Antibody substitutions against a cyclophilin TM1367-like protein

The target is a bacterial cyclophilin TM1367-like domain-containing protein, possibly a single domain of it: MKTITMTTGAQTFEIELYDNPSAKALRQALPMDLSMSRWGGEYYGSISRRIPVHSEMTSWFKEGEVALWPDGNAFCIFFGPTPVSTDSRPKMASPGVPLGRIVRGSLEDLDAMGGSIRLTLT

The starting antibody Fv, numbered sequentially along each chain, is: VH: QVQLQQWGAGLLKPSETLSLTCGVYGEPFRLYKWSWVRQPPGKRLEWIGEIDYSGRTSYHPSLKSRVTISLDMSKNQFSLNLTSVTAADTAVYFCARIGPFFGQRMDPWGQGTLVTVSS VL: DIQMTQSPSFVSASVGDRVTITCRASQGIDDLLAWYQQKPGKAPKLVIYAASRLQSGVPSRFSGSGSGTEFTLTISSLQPEDFATYYCQHNFEGSSFGQGTKLEIK

Backbone model:
Amino acid sequence: MKTITMTTGAQTFEIELYDNPSAKALRQALPMDLSMSRWGGEYYGSISRRIPVHSEMTSWFKEGEVALWPDGNAFCIFFGPTPVSTDSRPKMASPGVPLGRIVRGSLEDLDAMGGSIRLTLT
Amino acid sequence: QVQLQQWGAGLLKPSETLSLTCGVYGEPFRLYKWSWVRQPPGKRLEWIGEIDYSGRTSYHPSLKSRVTISLDMSKNQFSLNLTSVTAADTAVYFCARIGPFFGQRMDPWGQGTLVTVSS
Amino acid sequence: DIQMTQSPSFVSASVGDRVTITCRASQGIDDLLAWYQQKPGKAPKLVIYAASRLQSGVPSRFSGSGSGTEFTLTISSLQPEDFATYYCQHNFEGSSFGQGTKLEIK
Repeated sequence: MKTITMTTGAQTFEIELYDNPSAKALRQALPMDLSMSRWGGEYYGSISRRIPVHSEMTSWFKEGEVALWPDGNAFCIFFGPTPVSTDSRPKMASPGVPLGRIVRGSLEDLDAMGGSIRLTLT
Repeated sequence: QVQLQQWGAGLLKPSETLSLTCGVYGEPFRLYKWSWVRQPPGKRLEWIGEIDYSGRTSYHPSLKSRVTISLDMSKNQFSLNLTSVTAADTAVYFCARIGPFFGQRMDPWGQGTLVTVSS
Repeated sequence: DIQMTQSPSFVSASVGDRVTITCRASQGIDDLLAWYQQKPGKAPKLVIYAASRLQSGVPSRFSGSGSGTEFTLTISSLQPEDFATYYCQHNFEGSSFGQGTKLEIK
């Protein structure tokens, strides 16, 4: 099973990781605590350990997807359009690696959170 | 090249409302957050609050009941209203752009406006 | 609220000296810290962001380090234009500034 747990405050989310080298490297670096900043329909936070980029990249994501942003070595969570989106789809500021999707937990609860959150991935 | 210019009245009486506007020139307004910071004479910088393109605000807890930051996307402007001023609100007020990545950082800043609250 | 404490409050130094200024956060803020230079009557100018990244156009004699709760700004060889007040700032949950460090010519 390739599911990881994300917790922030009282909220718990389950993320199903994709089968790619970057997602595997993320899982192997767990557990980790991340300080996340909001950017529209996205939270992002720098990962202290380098996560290698070995997979195809894209700029467009789906609500509920999580991704690696290589330019910042950052973990990203998408739950709506970002400032660079040209339609309702989340768009990353520059190409990134899809890592997985949220399969349990409320995206509306993410959207209701403030400008900064702390989370733990386990 | 981004430039921030600010304007508004600099002399107020107690109980009046402080109102300042910051105009943003040369860059898309949407990508950043926008902030007001003040500095009482001889004192440290004090963050007042910030606003993003969607109108989401965050304010310093000590000012939250008196402060409103708003934006006008069509004019690339954002404003500060601080109600019920007292002499303690005398300060130089700055607007600033907050960059979204690599740690949130303030660059550039407006030129500053001295606001004096007289007795 | 995250409180920022700078030390020292004043530095008296000569051109060519190495100067180090320390900033401490009351809680862990990862690398979410910036350093600003402010001269009298002017707006602050960004020097360092993300604890250690040099802002474009800032001389390489400036460097920053630290993460978590303790951070430093170092000027490796002080120049006449470096005499100013320096502020650290966190940007995680809201924002706050240190009380400042005034760097004066000896």

All structures and binding effects here are model predictions, so experiments might tell a different story.

1. What does light-chain L32I, in CDR-L1, do to the starting design? The variant ranks higher and becomes the running best. Leucine only grazes the target's S35, whereas isoleucine lightly touches both S35 and S37 on the same strand. Nearby, light-chain D30 now rests against S35 as well as hydrogen-bonding to it. Isoleucine is just as nonpolar but branches closer to the backbone, a shape that may fit this strand more snugly.

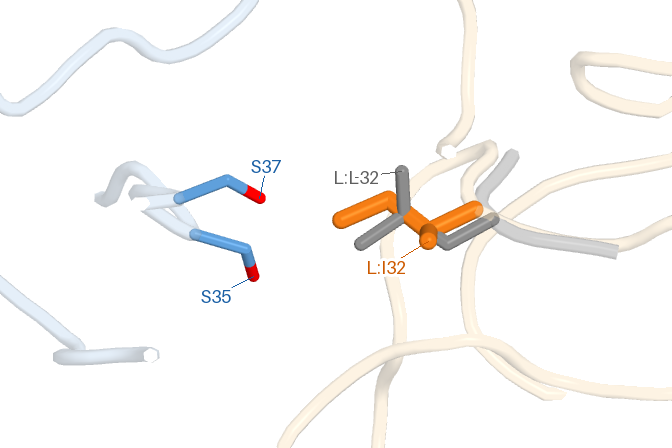
Light-chain L32I beside target S35 and S37, with the old side chain in gray, the new one in orange and target residues in blue. Throughout, dashed lines are the polar contacts of just the one model drawn; some don't hold up in repeat predictions, and the text doesn't count them.

2. How does the running best respond to heavy-chain L31Y in CDR-H1 together with light-chain D30L in CDR-L1? It ranks far lower, and neither substitution is kept. Heavy-chain L31 lies against the target's P83 and makes a backbone hydrogen bond to W39, while light-chain D30 hydrogen-bonds to the side chain and backbone of target S35. The variant has no reliable pose. Tyrosine may be too bulky, and leucine cannot make aspartate's side-chain hydrogen bonds, but either change or both could be responsible.

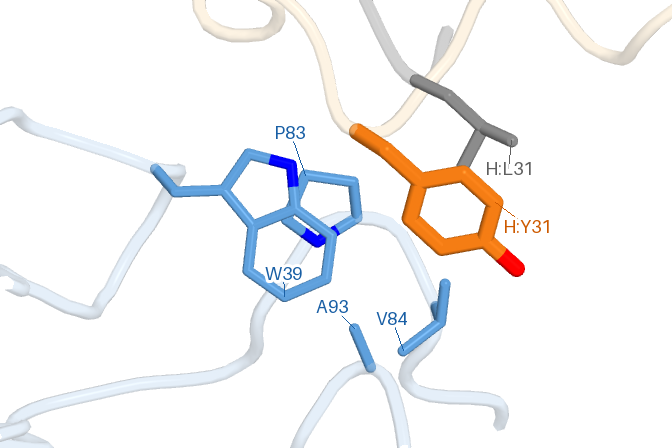
Heavy-chain L31Y with target W39, P83, V84 and A93.

3. What follows from heavy-chain Y53L in CDR-H2? This variant falls far below the running best and is dropped. The tyrosine sits against P83 in a target loop, and with leucine the model cannot place the antibody with confidence. Aromatic rings stack well on proline, so a plausible reading is that a smaller, branched side chain cannot replace that flat face.

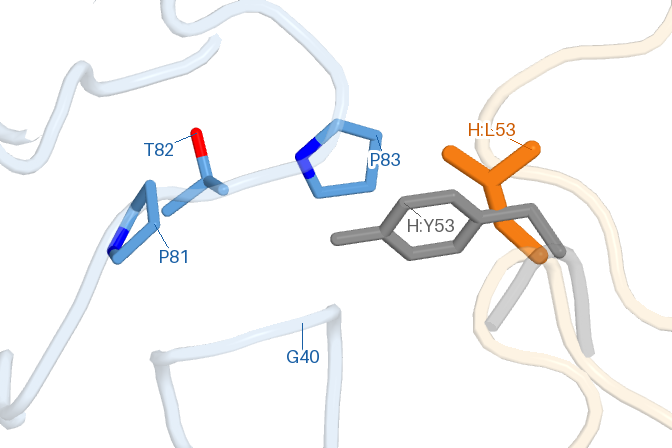
Heavy-chain Y53L, overlaid on the earlier pose, with target G40, P81, T82 and P83.

4. How does light-chain E93L, in CDR-L3, fare? It ranks higher and joins light-chain I32 in the running best. The glutamate forms a salt bridge with the target's R118 and a backbone hydrogen bond to S116. Leucine gives up the salt bridge, keeps the hydrogen bond and adds packing against S116, while light-chain Q27 picks up a hydrogen bond to R118. Elsewhere, the backbone hydrogen bond to target Y44 passes from heavy-chain P100 to F101. Surface salt bridges are often worth little because water competes for both charges, so close packing and a neutral partner for R118 may more than repay the loss.

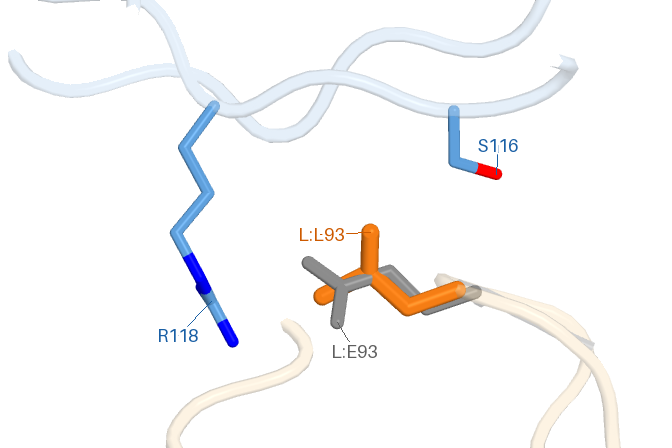
Light-chain E93L with target S116 and R118.

5. Heavy-chain R56, in CDR-H2, lies close to the target's R38, so what comes of R56Y? The variant ranks lower and is set aside. Despite their like charges, the two arginines pack together. Tyrosine leaves R38, settling against target G114 and hydrogen-bonding to the backbone of G115. The flat ends of arginines can stack, and that contact may be worth more than the new ones, even allowing for repulsion.

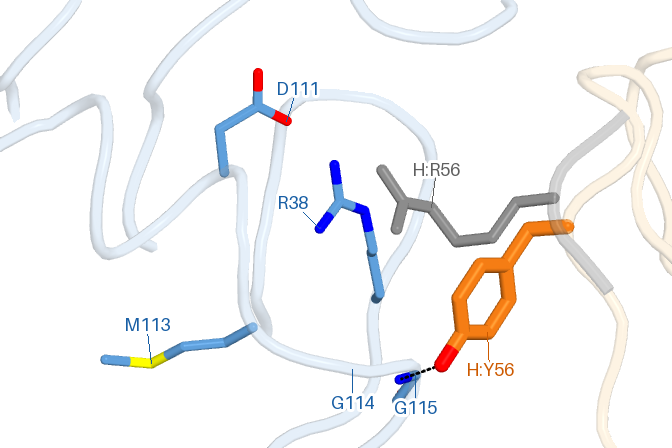
Heavy-chain R56Y with target R38, D111, G114 and G115.

6. What is the effect of heavy-chain R30F in CDR-H1? The design ranks far lower, so arginine stays. It both touches the target's P83 and hydrogen-bonds to that residue's backbone, whereas the phenylalanine variant yields no trustworthy pose. Phenylalanine's side chain has no hydrogen-bond donor, which suggests that this part of the loop needs a polar partner as well as a surface to lean on.

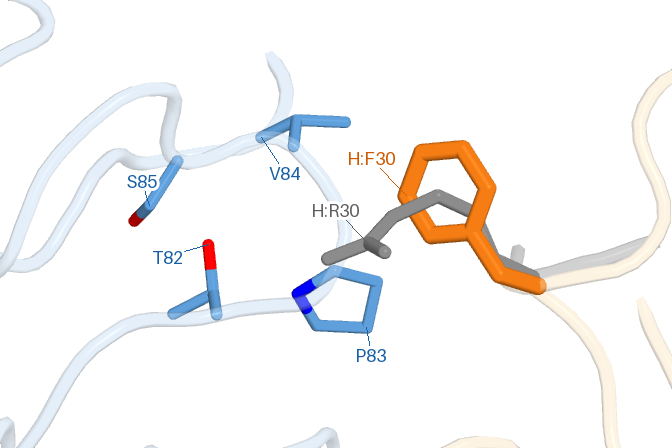
Heavy-chain R30F, overlaid on the earlier pose, with target T82, P83, V84 and S85.

7. Where does heavy-chain Y53K leave the design? Far lower in rank, and the substitution is discarded. The tyrosine contact with target P83 gives way to an uncertain pose, as it does with leucine. Flexible, charged lysine differs greatly from leucine, but both lack a ring, strengthening the inference that tyrosine's shape matters against this proline.

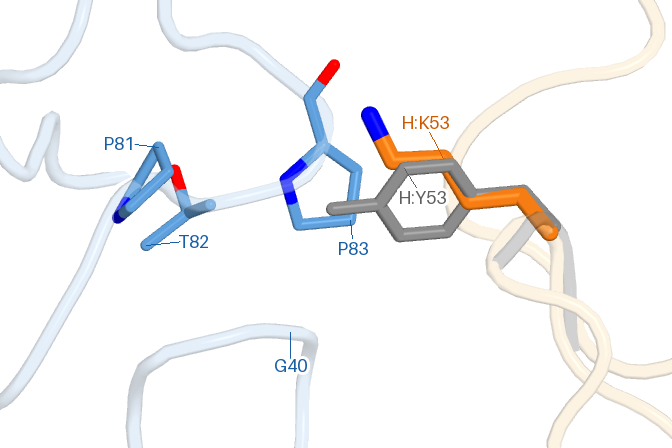
Heavy-chain Y53K, overlaid on the earlier pose, with target G40, P81, T82 and P83.

8. What happens when heavy-chain R56N is paired with light-chain F92Y in CDR-L3? The pair ranks far lower and is not carried forward. In the running best, heavy-chain R56 meets target R38, and light-chain F92 nestles among the strand residues S35, S116, I117 and R118. No dependable pose emerges for the variant. Asparagine may be too short to reach R38, and tyrosine's hydroxyl may crowd a close-fitting site, but their effects cannot be separated.

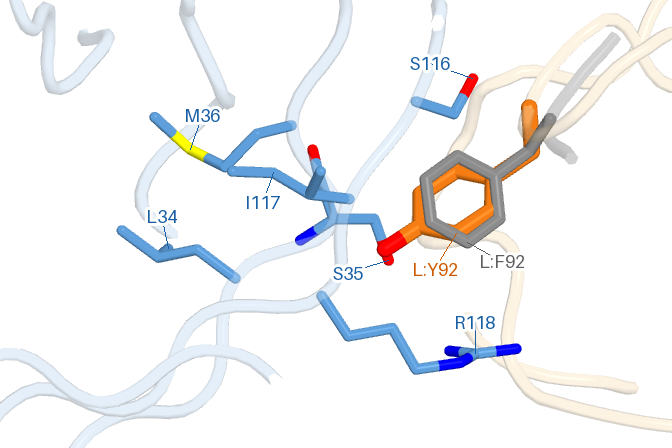
Light-chain F92Y, overlaid on the earlier pose, with target S35, M36, S116, I117 and R118.

9. What about heavy-chain R56K on its own? It ranks far lower, leaving the running best unchanged. Arginine's contact with target R38 is replaced by a pose too uncertain to interpret. Lysine keeps the positive charge but lacks the flat guanidinium group, so it may suffer the repulsion without the stacking. That would also fit the milder loss with tyrosine, which is flat, uncharged and finds other contacts.

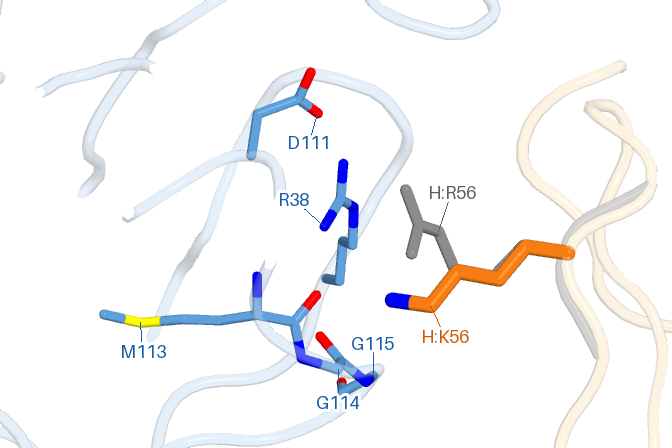
Heavy-chain R56K, overlaid on the earlier pose, with target R38, D111, G114 and G115.

10. How does light-chain F92T compare with the running best? The variant ranks far lower, and phenylalanine is retained. Its ring spans target S35 and the stretch from S116 to R118, but with threonine the model settles on no clear binding arrangement. A small, polar side chain probably cannot fill the space between these strands.

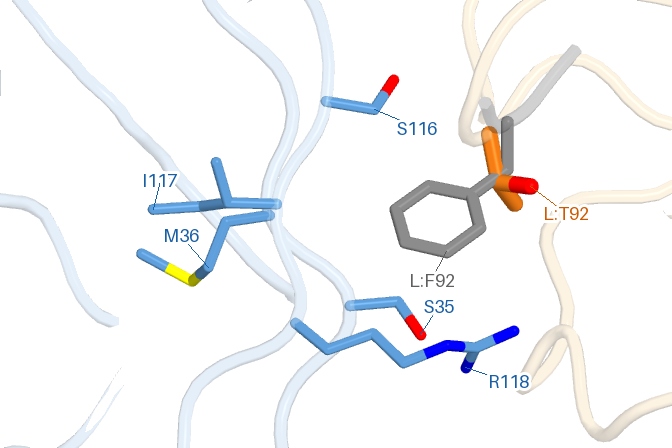
Light-chain F92T, overlaid on the earlier pose, with target S35, M36, S116, I117 and R118.

11. What results from heavy-chain G99V and Q104N, both in CDR-H3? Together they rank higher, and both enter the running best. Heavy-chain Q104 hydrogen-bonds to the target's S37, and the shorter asparagine bonds to both S37 and Y44. Position 99 makes no lasting target contact as either glycine or valine, although valine could stiffen the loop. The amide may now sit better between the target's hydroxyl groups, but neither substitution is tested alone, so the gain belongs to the pair.

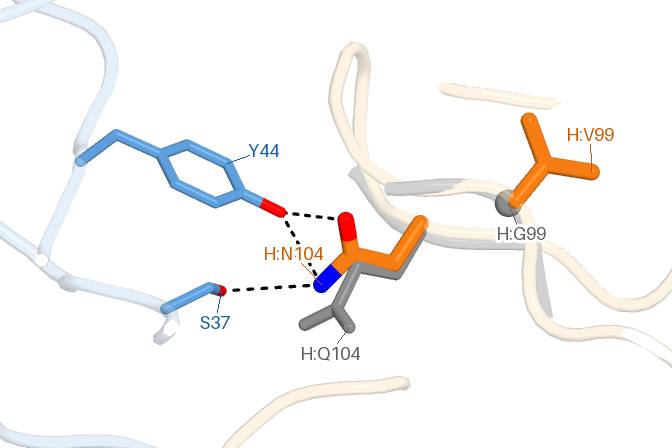
Heavy-chain Q104N and G99V, with target S37 and Y44.

12. What does light-chain L93I change? The design ranks about the same, and leucine remains. Leucine packs against target S116 and makes a backbone hydrogen bond to it. Isoleucine merely brushes S116 and R118, but the backbone of light-chain F92 now supplies a hydrogen bond to S116. That exchange may explain the tie, and the position seems to accept either nonpolar shape.

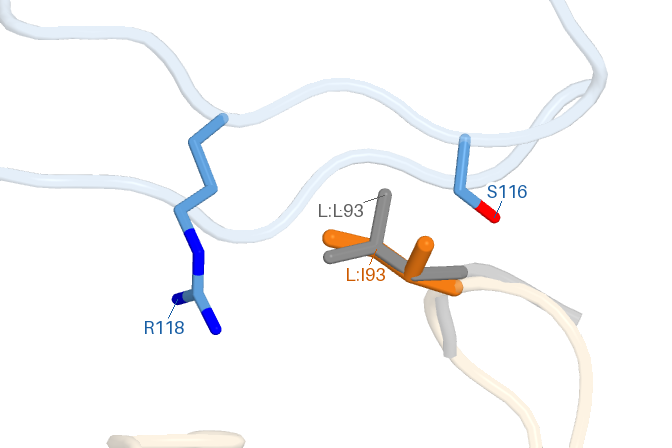
Light-chain L93I with target S116 and R118.

13. What is the outcome of light-chain I32E? A far lower rank, so isoleucine is kept. Its light touch on target S35 and S37 disappears, and glutamate finds no stable partner. Light-chain D30 loses its hydrogen bond to the S35 backbone, light-chain Q27 loses its bond to R118, and heavy-chain F102 leaves target G72. A new salt bridge from heavy-chain R56 to target D111 does not make up the difference. A negative charge near light-chain D30 may unsettle a loop that both leucine and isoleucine support.

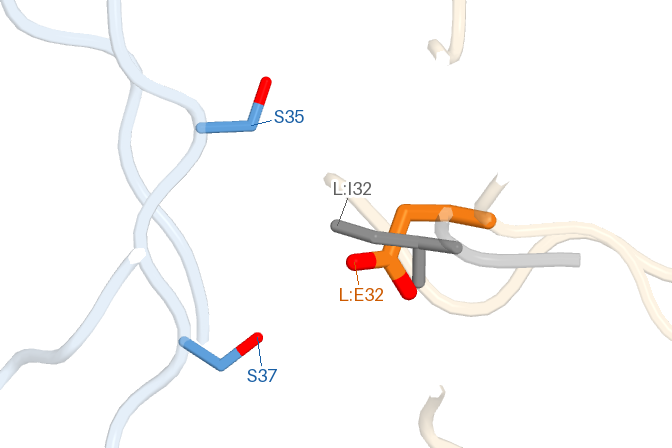
Light-chain I32E with target S35 and S37.

14. How do heavy-chain Y53F and light-chain F92Y perform together? They rank far lower, and both are dropped. Before the change, heavy-chain Y53 rests on target P83, and light-chain F92 contacts S35, M36, S116, I117 and R118. Afterward the pose is unreliable, although one ring only loses a hydroxyl and the other gains one. F92Y appears in both this variant and variant 8, which makes it a suspect, but it is never tried alone and the heavy-chain tyrosine's hydroxyl could matter too.

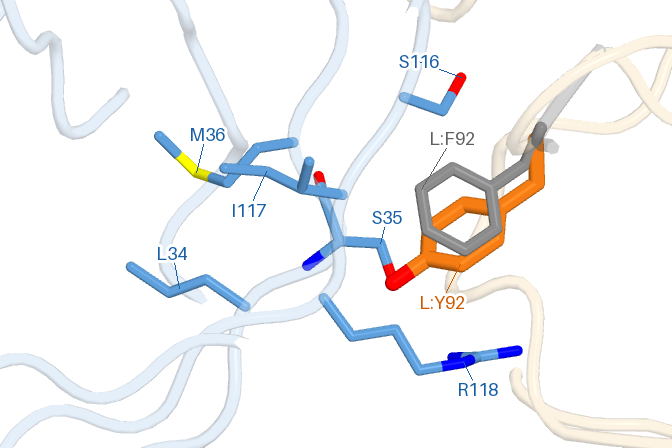
Light-chain F92Y, overlaid on the earlier pose, with target S35, M36, S116, I117 and R118.

15. What does heavy-chain P100K do in CDR-H3? It ranks far lower and is not adopted. Proline lies against the target's W39, while the lysine variant binds in a different predicted pose, forming a salt bridge with D111 on a target helix. Losing proline's rigidity and its contact with tryptophan may undo the original fit, and the new charge pair appears a poor replacement.

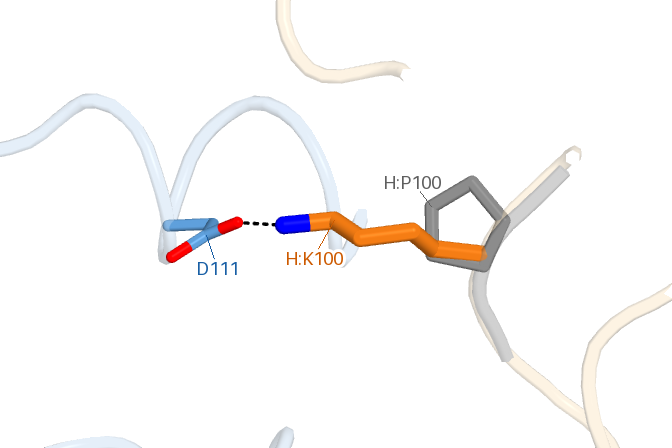
Heavy-chain P100K with target D111, the earlier binder overlaid on the new pose.

The best design overall is variant 11, which carries light-chain L32I and E93L with heavy-chain G99V and Q104N. It ranks far higher than the start, and its predicted interface is confident.

Its sequence is: VH: QVQLQQWGAGLLKPSETLSLTCGVYGEPFRLYKWSWVRQPPGKRLEWIGEIDYSGRTSYHPSLKSRVTISLDMSKNQFSLNLTSVTAADTAVYFCARIVPFFGNRMDPWGQGTLVTVSS VL: DIQMTQSPSFVSASVGDRVTITCRASQGIDDILAWYQQKPGKAPKLVIYAASRLQSGVPSRFSGSGSGTEFTLTISSLQPEDFATYYCQHNFLGSSFGQGTKLEIK

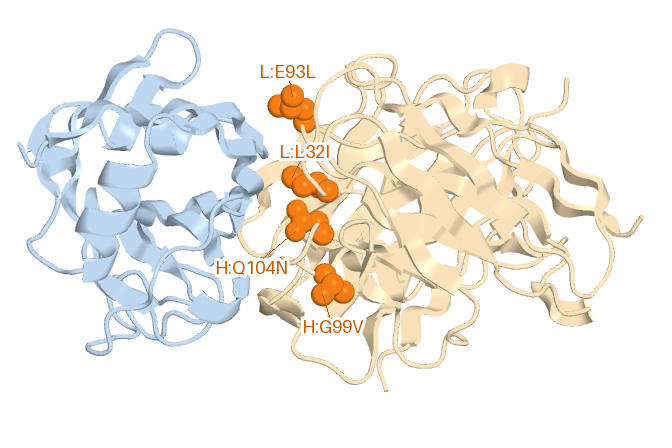
The whole final complex, with the target in pale blue, the binder in pale orange and side chains that differ from the start as orange spheres.

What does this target want from a binder? Around its P83 loop, the predictions favor heavy-chain R30 as a hydrogen-bond donor and Y53 as an aromatic face, alongside L31. Opposite target R38, they prefer heavy-chain R56 to tyrosine or lysine, despite the like charges. In CDR-H3, they favor P100 against target W39, and V99 combined with N104, whose amide reaches target S37 and Y44. Heavy-chain F101 contacts target W39, Y44, W69 and A93, and F102 contacts W69, D71 and G72, though neither ring is tested by substitution.

Along the target strands bearing S35 and S116, the predictions favor the large nonpolar ring of light-chain F92, isoleucine at light-chain 32, and leucine or isoleucine at light-chain 93. Light-chain D30, Q27 and the G28 backbone supply hydrogen bonds to target S35 and R118. The changes to avoid for predicted binding are glutamate at light-chain 32, threonine at light-chain 92, phenylalanine at heavy-chain 30, leucine or lysine at heavy-chain 53, and lysine at heavy-chain 56 or 100. Heavy-chain L31Y, Y53F and R56N and light-chain D30L and F92Y call for caution, since they rank lower in pairs but are never tried singly. Across these variants, the predictions favor close fit and well-placed hydrogen bonds over added salt bridges.